# Substitutions in an antibody Fv directed at ferrous iron transport protein A

The target was ferrous iron transport protein A, a small bacterial protein involved in iron uptake. Its site comprised a largely hydrophobic helix end, the following loop, and neighbouring strands bearing several charged side chains.

Target sequence: MRIQMTTLKELPVGGKALIRKVGGNPVLKKRLLIMGVVPGTRVSVDNVAPLGDPIDIALKGFHLSLRKEEAEFIEVEVL

Starting Fv: VH: QVQLQQSGSELVRPGASVKLSCKASGYTFTFYYMHWVKQRPGQGLEWIGTIFSGNGAAYYDEKFKNKATLTVDTSSSTAFMQLSSLTSEDSAVYFCTRDDYDEGGVYYFAYWGQGTLVTVSA VL: QAVVTQESALTTSPGETVTLTCRSSTGAVTDHIPLNWVQEKPDHFFTGLIGDRSNRAPGVPARFSGSLIGHKAALTITGAQTEDESVYFCALITVDGDVFGGGTKLTVL

Predicted structure:
Amino acid sequence: MRIQMTTLKELPVGGKALIRKVGGNPVLKKRLLIMGVVPGTRVSVDNVAPLGDPIDIALKGFHLSLRKEEAEFIEVEVL
Amino acid sequence: QVQLQQSGSELVRPGASVKLSCKASGYTFTFYYMHWVKQRPGQGLEWIGTIFSGNGAAYYDEKFKNKATLTVDTSSSTAFMQLSSLTSEDSAVYFCTRDDYDEGGVYYFAYWGQGTLVTVSA
Amino acid sequence: QAVVTQESALTTSPGETVTLTCRSSTGAVTDHIPLNWVQEKPDHFFTGLIGDRSNRAPGVPARFSGSLIGHKAALTITGAQTEDESVYFCALITVDGDVFGGGTKLTVL
């Protein structure tokens, strides 16, 4: 239907998305890329801690916990 | 320019194991997923599994999770697939293939190695 | 789990327009479901043609285009050339794994 773009920070628990862009400062961007947060990756949000941080995500093959300030720089297409 | 150079053909006996290699060049190895794909003669393509070269996390199609093991060596920019307990059903050409991505989108299976023929013969 | 279905073979002539289709057993193919097209030339020479959102991969000739027709993905070759004689696979990328279609053998006579 409609293409919906948002950030990983705003994706609700159980939400599924395609990573489209990884932003942030160069150091953060490199760390995210090495952790497997790359364009084309399928992700879902498994859990969000009570204070909104950390955000637990599933990537194909493994799981990560992200700070909300990391997740806000990860642009996703909602699936 | 992206290149994926695969190891040479293998002639092996049933019950043995084989380790295939895929040497990558022309890009930052640790920033991409690498897929492995099987093609039997006269048949289509089967996805075996995928590994992220940056951390070695791998996932597999259900049919191959007890057959194939994917690893990487980041110092040599090389991906590996080990096939165990070989049978005649494992005789095939095996490919490594890498996705691509840019600001316009994602191109799955964009670059392919030349393939490695594995023949399992008694 | 999904089954991806393609025409087994199609024949065309130089200069003609031909369309290959790809359908998933699990439902519609949309801009949100990644579907890619791959070409196999003789001696196992594979290259990616069409990415998600039907974008042509860099370096692919302009005569190749991807689209959605109804609930199927389509690969159209406008003005087919003899070197386009190949096997064309579509690949469906899902959360449960990746699935290739059976491939369409295109003959250009």

All structures and outcomes here were predicted by computation, and none was measured experimentally. Binder residues carry H: or L: for the heavy or light chain, while target residues have no prefix. Numbering is sequential along each chain, without an antibody scheme. Each mutant was built on and compared with the reference, the best design up to that point.

## H:p.Tyr33Leu, H:p.Phe52Trp, H:p.Ala57Ser and H:p.Tyr59Met

With these substitutions made, binding was predicted to be far poorer. In the reference, H:Tyr33 in CDR-H1 lay against Val38 and Thr41. In CDR-H2, H:Phe52 covered Ile34, Met35, Gly36 and Val38, H:Ala57 met Phe62, and H:Tyr59 met Lys60. The mutant could not be placed reliably. Reshaping so many packed side chains may have spoiled the fit, and the starting design remained the reference.

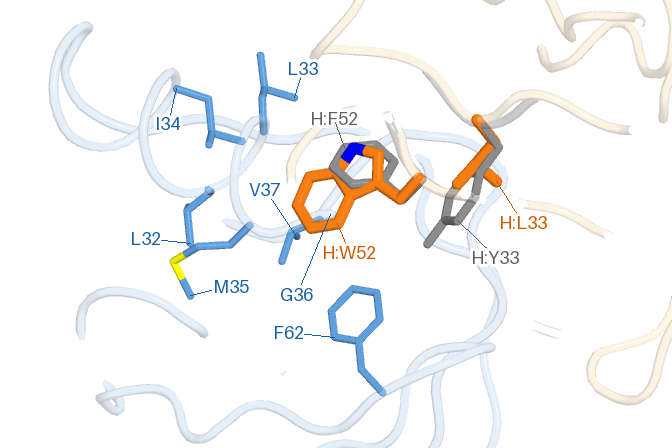
H:p.Phe52Trp and H:p.Tyr33Leu are overlaid on the earlier pose near Ile34, Met35, Gly36 and Phe62, with old side chains gray, new ones orange and target residues blue. The close-ups each come from a single predicted structure, whose polar contacts are dashed; the description keeps to bonds found in a majority of the models.

## H:p.Gly54Ser

All told, the H:p.Gly54Ser mutant was predicted to bind more strongly. Glycine at this CDR-H2 position had only grazed Ile34, whereas serine packed against it and hydrogen-bonded to its backbone. A small hydroxyl side chain plausibly suited the helix end, where backbone groups often lack partners. This mutant became the reference.

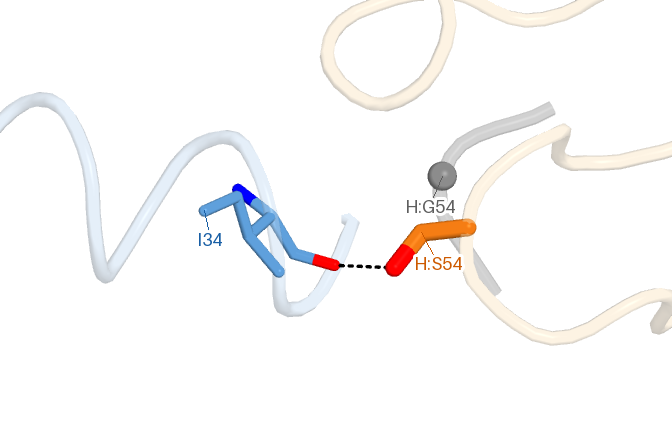
H:p.Gly54Ser is shown beside target Ile34.

## H:p.Phe52Glu, H:p.Tyr101Phe, L:p.Asp31Met and L:p.Asp98Glu

Note: this combination was expected to weaken the complex greatly. H:Phe52 had covered the helix end, Val38 and Phe62, while H:Tyr101 in CDR-H3 rested on Val38 and Pro39. L:Asp31 had only brushed Met1 and Glu77, and L:Asp98 had no lasting contact in this reference. No dependable pose emerged, but placing a carboxylate against the hydrophobic patch was a plausible liability.

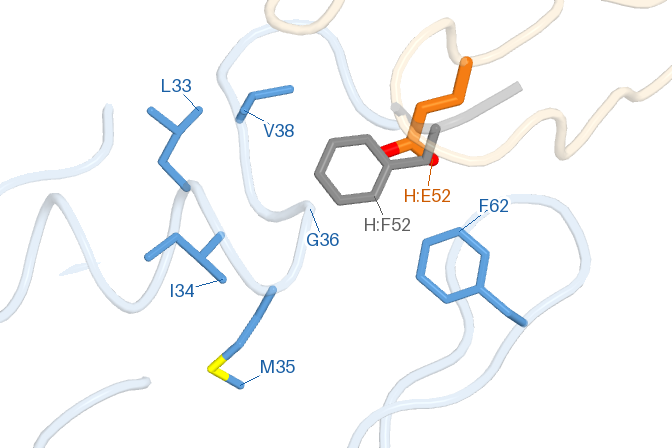
H:p.Phe52Glu is shown with target Ile34, Met35, Gly36, Val38 and Phe62.

## H:p.Thr30Asn, H:p.Val106Phe, L:p.Asp52Glu and L:p.Arg53Val

Once the binder underwent these substitutions, its complex was predicted to form far less readily. CDR-L2 lost its salt bridges, from L:Asp52 to Arg20 and from L:Arg53 to Glu77: the longer glutamate scarcely met Arg20, and valine found no partner. In CDR-H3, H:Phe106 kept Pro39 but lost Gly40, while H:Asn30 gave up a faint helix contact. Packing on Ile34 and Val38 also thinned. The lost charge pairing probably contributed, though it was not tested alone.

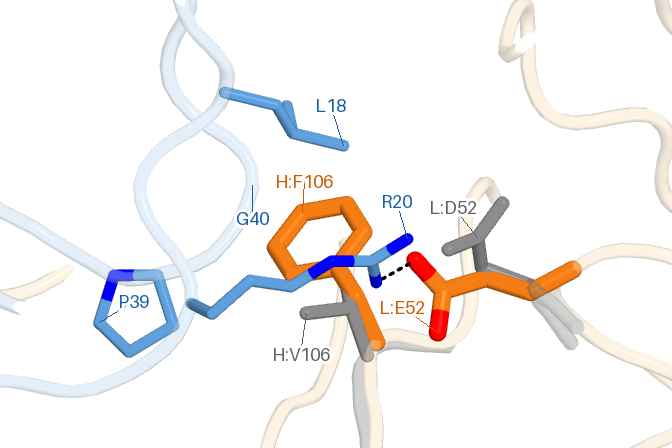
H:p.Val106Phe and L:p.Asp52Glu are shown with target Leu18, Arg20, Pro39 and Gly40.

## H:p.Tyr101His and L:p.Asp98Ile

This mutant's predicted affinity sank far below that of the reference. H:Tyr101 had lain on Val38 and Pro39, whereas L:Asp98 in CDR-L3 had no persistent partner. A smaller, more polar ring may have covered that nonpolar surface poorly, but without a trustworthy pose the new contacts remained unknown.

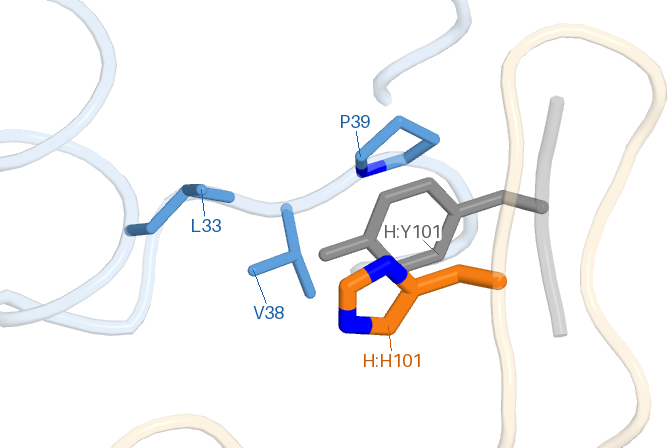
H:p.Tyr101His is shown with target Leu33, Val38 and Pro39.

## H:p.Phe31Asp and H:p.Tyr108Phe

With both substitutions made, binding was expected to be far poorer. H:Phe31 in CDR-H1 had spanned Lys30, Leu33 and Ile34, but aspartate merely skimmed Val38. In CDR-H3, H:Phe108 touched Leu18 and Gly40 but lacked the hydroxyl that had bonded to the Gly40 backbone. H:Phe52 and H:Ser54 also stopped packing against Ile34. Uncovering the helix, losing the bond, or both could have been responsible.

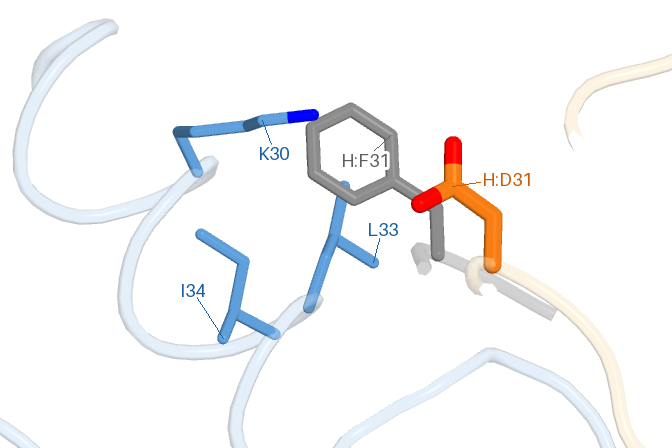
H:p.Phe31Asp is shown with target Lys30, Leu33 and Ile34.

## L:p.Pro34Leu and L:p.Val95Phe

All told, this mutant bound more strongly in the prediction. In CDR-L3, L:Val95 had touched only Arg42, while phenylalanine also reached Lys16, Val43 and Ser44. L:Leu34 in CDR-L1 kept proline's contact with Leu18. Elsewhere, H:Tyr33 gained Gly36 packing and L:Asp98 paired with Arg42, although H:Phe52 left Val38 and L:Ile93 lost its backbone bond to Arg42. Broader coverage by the ring was a plausible cause, but neither substitution was isolated. Both were carried forward.

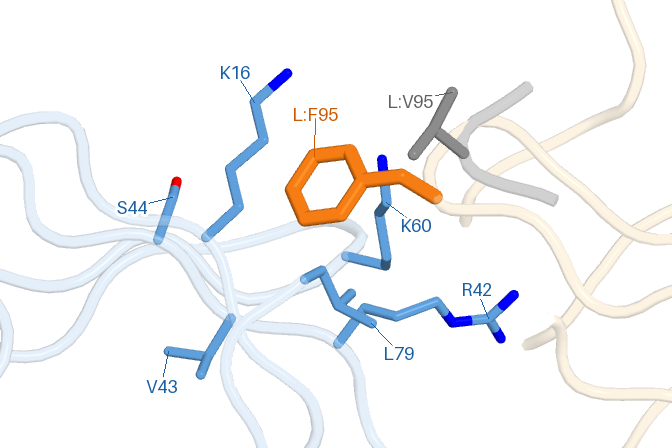
L:p.Val95Phe is shown with target Lys16, Arg42, Val43 and Ser44.

## H:p.Phe52Tyr, L:p.Ile93Leu, L:p.Gly97Arg and L:p.Asp98Tyr

Note: these substitutions were expected to weaken the complex severely. H:Phe52 had sat on the helix end and Phe62. In CDR-L3, L:Ile93 had packed against Arg42, L:Gly97 had grazed it, and L:Asp98 had formed a salt bridge with it. Removing an acid and adding an arginine there may have caused repulsion, though no reliable pose was available to show it.

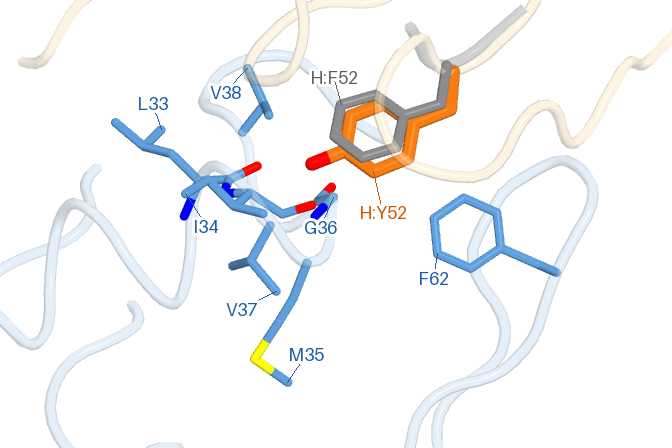
H:p.Phe52Tyr is overlaid on the earlier pose near target Ile34, Met35, Gly36 and Phe62.

## H:p.Tyr33Phe, H:p.Phe52Tyr, H:p.Tyr59Met and H:p.Tyr108Phe

After these substitutions, the complex was predicted to form far less readily. H:Phe33 and H:Phe108 lost the tyrosines' hydrogen bonds to the backbones of Gly36 and Gly40, respectively. H:Tyr52 gained a bond to the Leu33 backbone but left Ile34, Met35 and Phe62. H:Met59 still met Lys60, while the L:Asp98 bridge to Arg42 disappeared. The new bond apparently could not offset these losses.

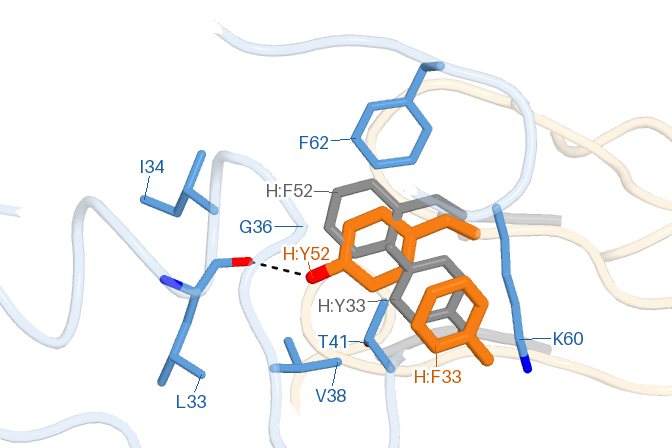
H:p.Tyr33Phe and H:p.Phe52Tyr are shown with target Leu33, Gly36, Val38, Thr41 and Phe62.

## H:p.Ser54Gly, H:p.Tyr107Trp, L:p.Leu34Tyr and L:p.Phe95Ile

This mutant's computed affinity fell far below that of the reference. Restoring H:Gly54 removed the bond to Ile34. L:Ile95 made a backbone hydrogen bond to Lys60 but surrendered the ring's broad strand packing. L:Tyr34 still met Leu18, and neither residue at heavy position 107 engaged the target. Since serine had helped on its own, its removal probably explained part of the decline.

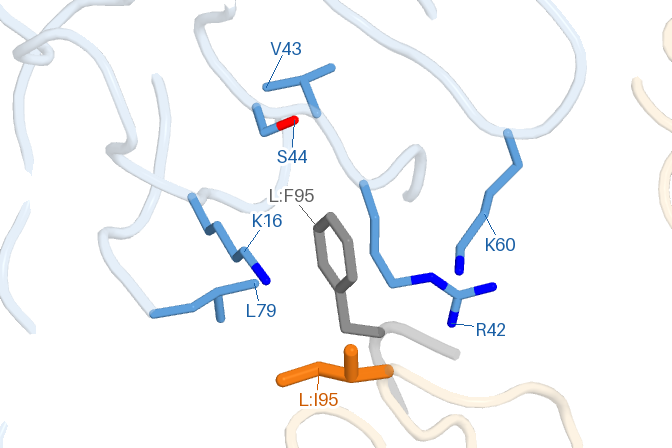
L:p.Phe95Ile is shown with target Lys16, Arg42, Val43, Ser44 and Lys60.

## H:p.Thr30Ile

With H:p.Thr30Ile made, binding was predicted to be comparable. Threonine in CDR-H1 had only brushed Leu33 and Ile34. Isoleucine settled against Ile34, as suited a nonpolar side chain, but L:Leu34 lost Leu18. The changes may have cancelled, and the substitution was not retained.

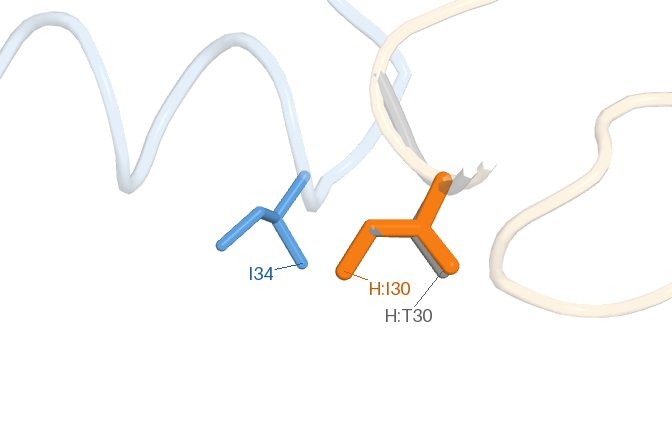
H:p.Thr30Ile is shown beside target Ile34.

## H:p.Thr30Asn, H:p.Phe52Tyr, H:p.Tyr59Phe and L:p.Leu34Phe

All told, this mutant was predicted to bind far more weakly. H:Tyr52 again bonded to the Leu33 backbone while leaving Ile34 and Met35, and H:Asn30 lost threonine's slight helix contact. H:Phe59 kept Lys60, and L:Phe34 added Leu79 to Leu18. The unchanged H:Tyr33 lost its bond and packing at Gly36, suggesting that disruption around the helix end outweighed the gains.

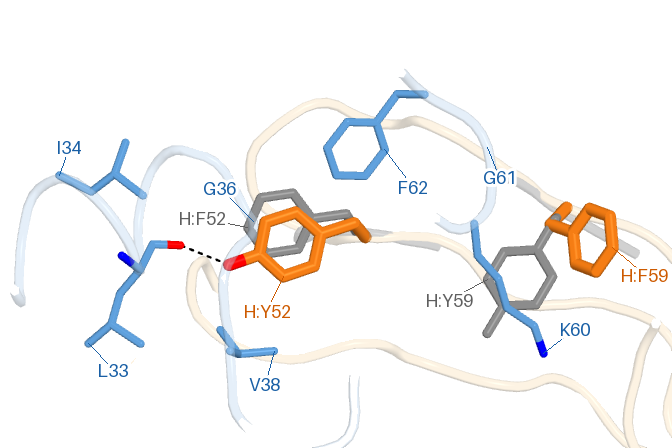
H:p.Phe52Tyr and H:p.Tyr59Phe are shown with target Leu33, Ile34, Gly36, Lys60 and Phe62.

## H:p.Phe52His

Note: H:p.Phe52His was expected to leave the strength of the complex about unchanged. Histidine bonded to the Leu33 backbone as tyrosine had, yet kept Ile34 as well as Gly36. H:Asn55 also gained a bond to the Met35 backbone. The smaller ring gave up Met35 and Phe62, so hydrogen bonding seemingly balanced lost packing. The reference kept H:Phe52.

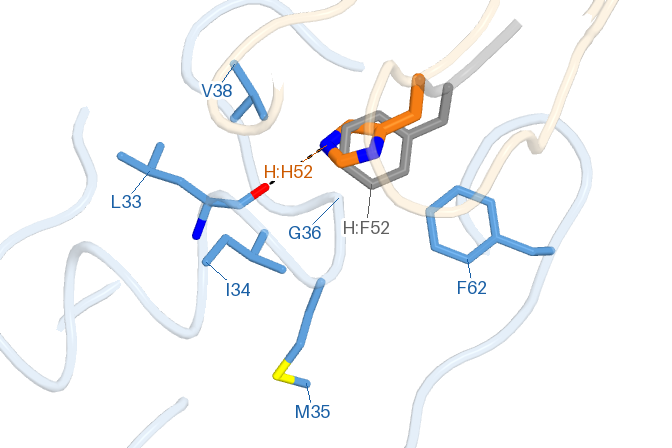
H:p.Phe52His is shown with target Leu33, Ile34, Met35, Gly36 and Phe62.

## H:p.Phe52His, H:p.Tyr101Trp, H:p.Glu103Asp and L:p.His32Arg

Once the binder underwent these substitutions, its complex was predicted to form more readily. H:His52 repeated its exchange of packing for hydrogen bonding. H:Trp101 kept Val38 and Pro39 under a larger ring, and heavy position 103 still had no stable contact. In CDR-L1, L:His32 had hardly reached Glu77, whereas arginine formed a salt bridge with it and lay against Met1 and Leu79, despite the nearby positive Arg20.

Because H:p.Phe52His alone had been neutral, the gain probably involved the arginine or tryptophan, though their effects were not separated. All four substitutions entered the reference.

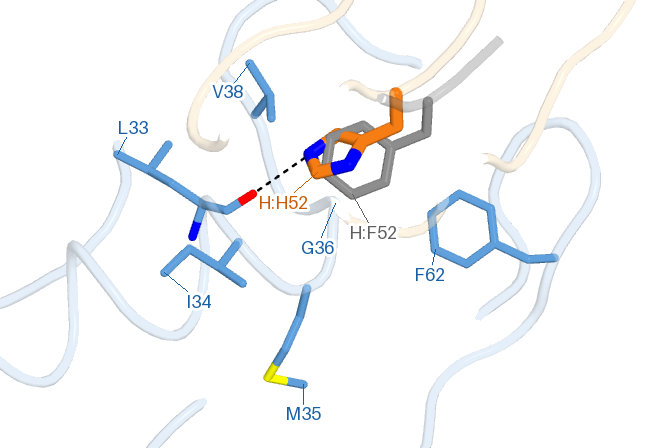
H:p.Phe52His is shown among target Leu33, Ile34, Met35, Gly36 and Val38.

## L:p.Asp98Glu

The L:p.Asp98Glu mutant's predicted affinity stayed roughly level with that of the reference. Aspartate had no regular partner in this background, while the longer glutamate formed a salt bridge with Arg42, and nearby CDR-L3 packing increased. However, L:Arg32 lost its bridge to Glu77 and L:Ile93 its backbone bond to Arg42. The exchange appeared even and was not carried forward.

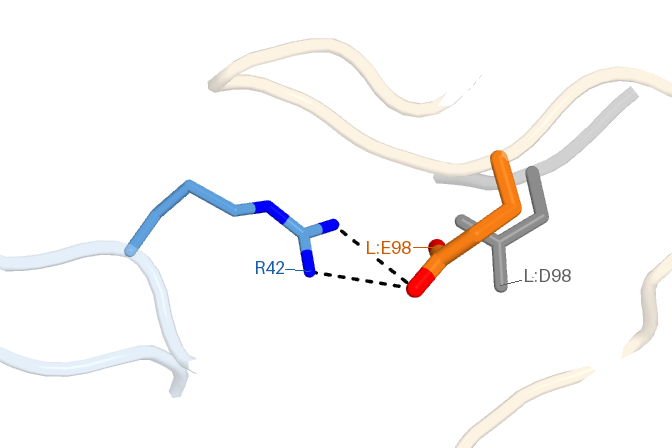
L:p.Asp98Glu is shown beside target Arg42.

## H:p.Tyr59Phe, H:p.Val106Tyr, L:p.Arg32Leu and L:p.Arg53Glu

With these substitutions made, binding was expected to be far poorer. Both arginines had paired with Glu77, and neither replacement held on to the target. H:Phe59 lost Lys60, and H:Tyr106 met Pro39 where valine had met Gly40. The binder shifted, and H:Ser54 lost its bond to Ile34. Losing positive charge opposite Glu77 was a likely contributor, and the reference stood.

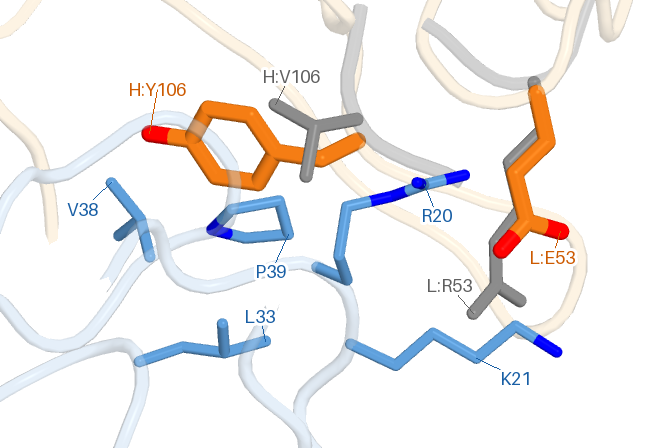
H:p.Val106Tyr and L:p.Arg53Glu are shown near target Arg20, Lys21, Val38 and Pro39, with the old binder overlaid on the new pose.

## The resulting design and the target's preferences

The best design carried H:p.Phe52His, H:p.Gly54Ser, H:p.Tyr101Trp, H:p.Glu103Asp, L:p.His32Arg, L:p.Pro34Leu and L:p.Val95Phe. It was predicted to bind far better than the starting Fv, with a confidently modelled interface.

Final Fv: VH: QVQLQQSGSELVRPGASVKLSCKASGYTFTFYYMHWVKQRPGQGLEWIGTIHSSNGAAYYDEKFKNKATLTVDTSSSTAFMQLSSLTSEDSAVYFCTRDDWDDGGVYYFAYWGQGTLVTVSA VL: QAVVTQESALTTSPGETVTLTCRSSTGAVTDRILLNWVQEKPDHFFTGLIGDRSNRAPGVPARFSGSLIGHKAALTITGAQTEDESVYFCALITFDGDVFGGGTKLTVL

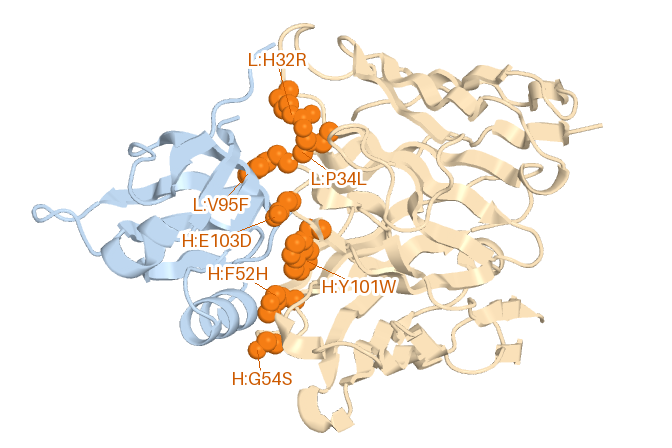
The whole complex is shown with the target pale blue, the binder pale orange and side chains that differ from the start as orange spheres.

At the helix end and loop, the predictions favored aromatic cover combined with hydrogen bonds to the target backbone. H:Phe31 covered the helix, H:Trp101 covered Val38 and Pro39, and phenylalanine or histidine served at heavy position 52. H:Tyr33, H:Ser54 and H:Tyr108 offered hydroxyls to Gly36, Ile34 and Gly40, respectively, although only the serine's benefit was isolated.

On the light chain, they favored complementary charges, with L:Asp52 opposite Arg20 and both L:Arg32 and L:Arg53 opposite Glu77. Nonpolar packing came from L:Leu34 on Leu18 and L:Phe95 along Arg42. Added contacts at heavy position 30 or light position 98 brought no net gain.

The predictions disfavored mutants that put acids against the hydrophobic helix, removed those hydroxyls, broke the CDR-L2 salt bridges, or placed tyrosine or tryptophan at heavy position 52, histidine at heavy position 101 or a bulky aromatic at heavy position 106. Each of these cautions was inferred from substitutions made in combination.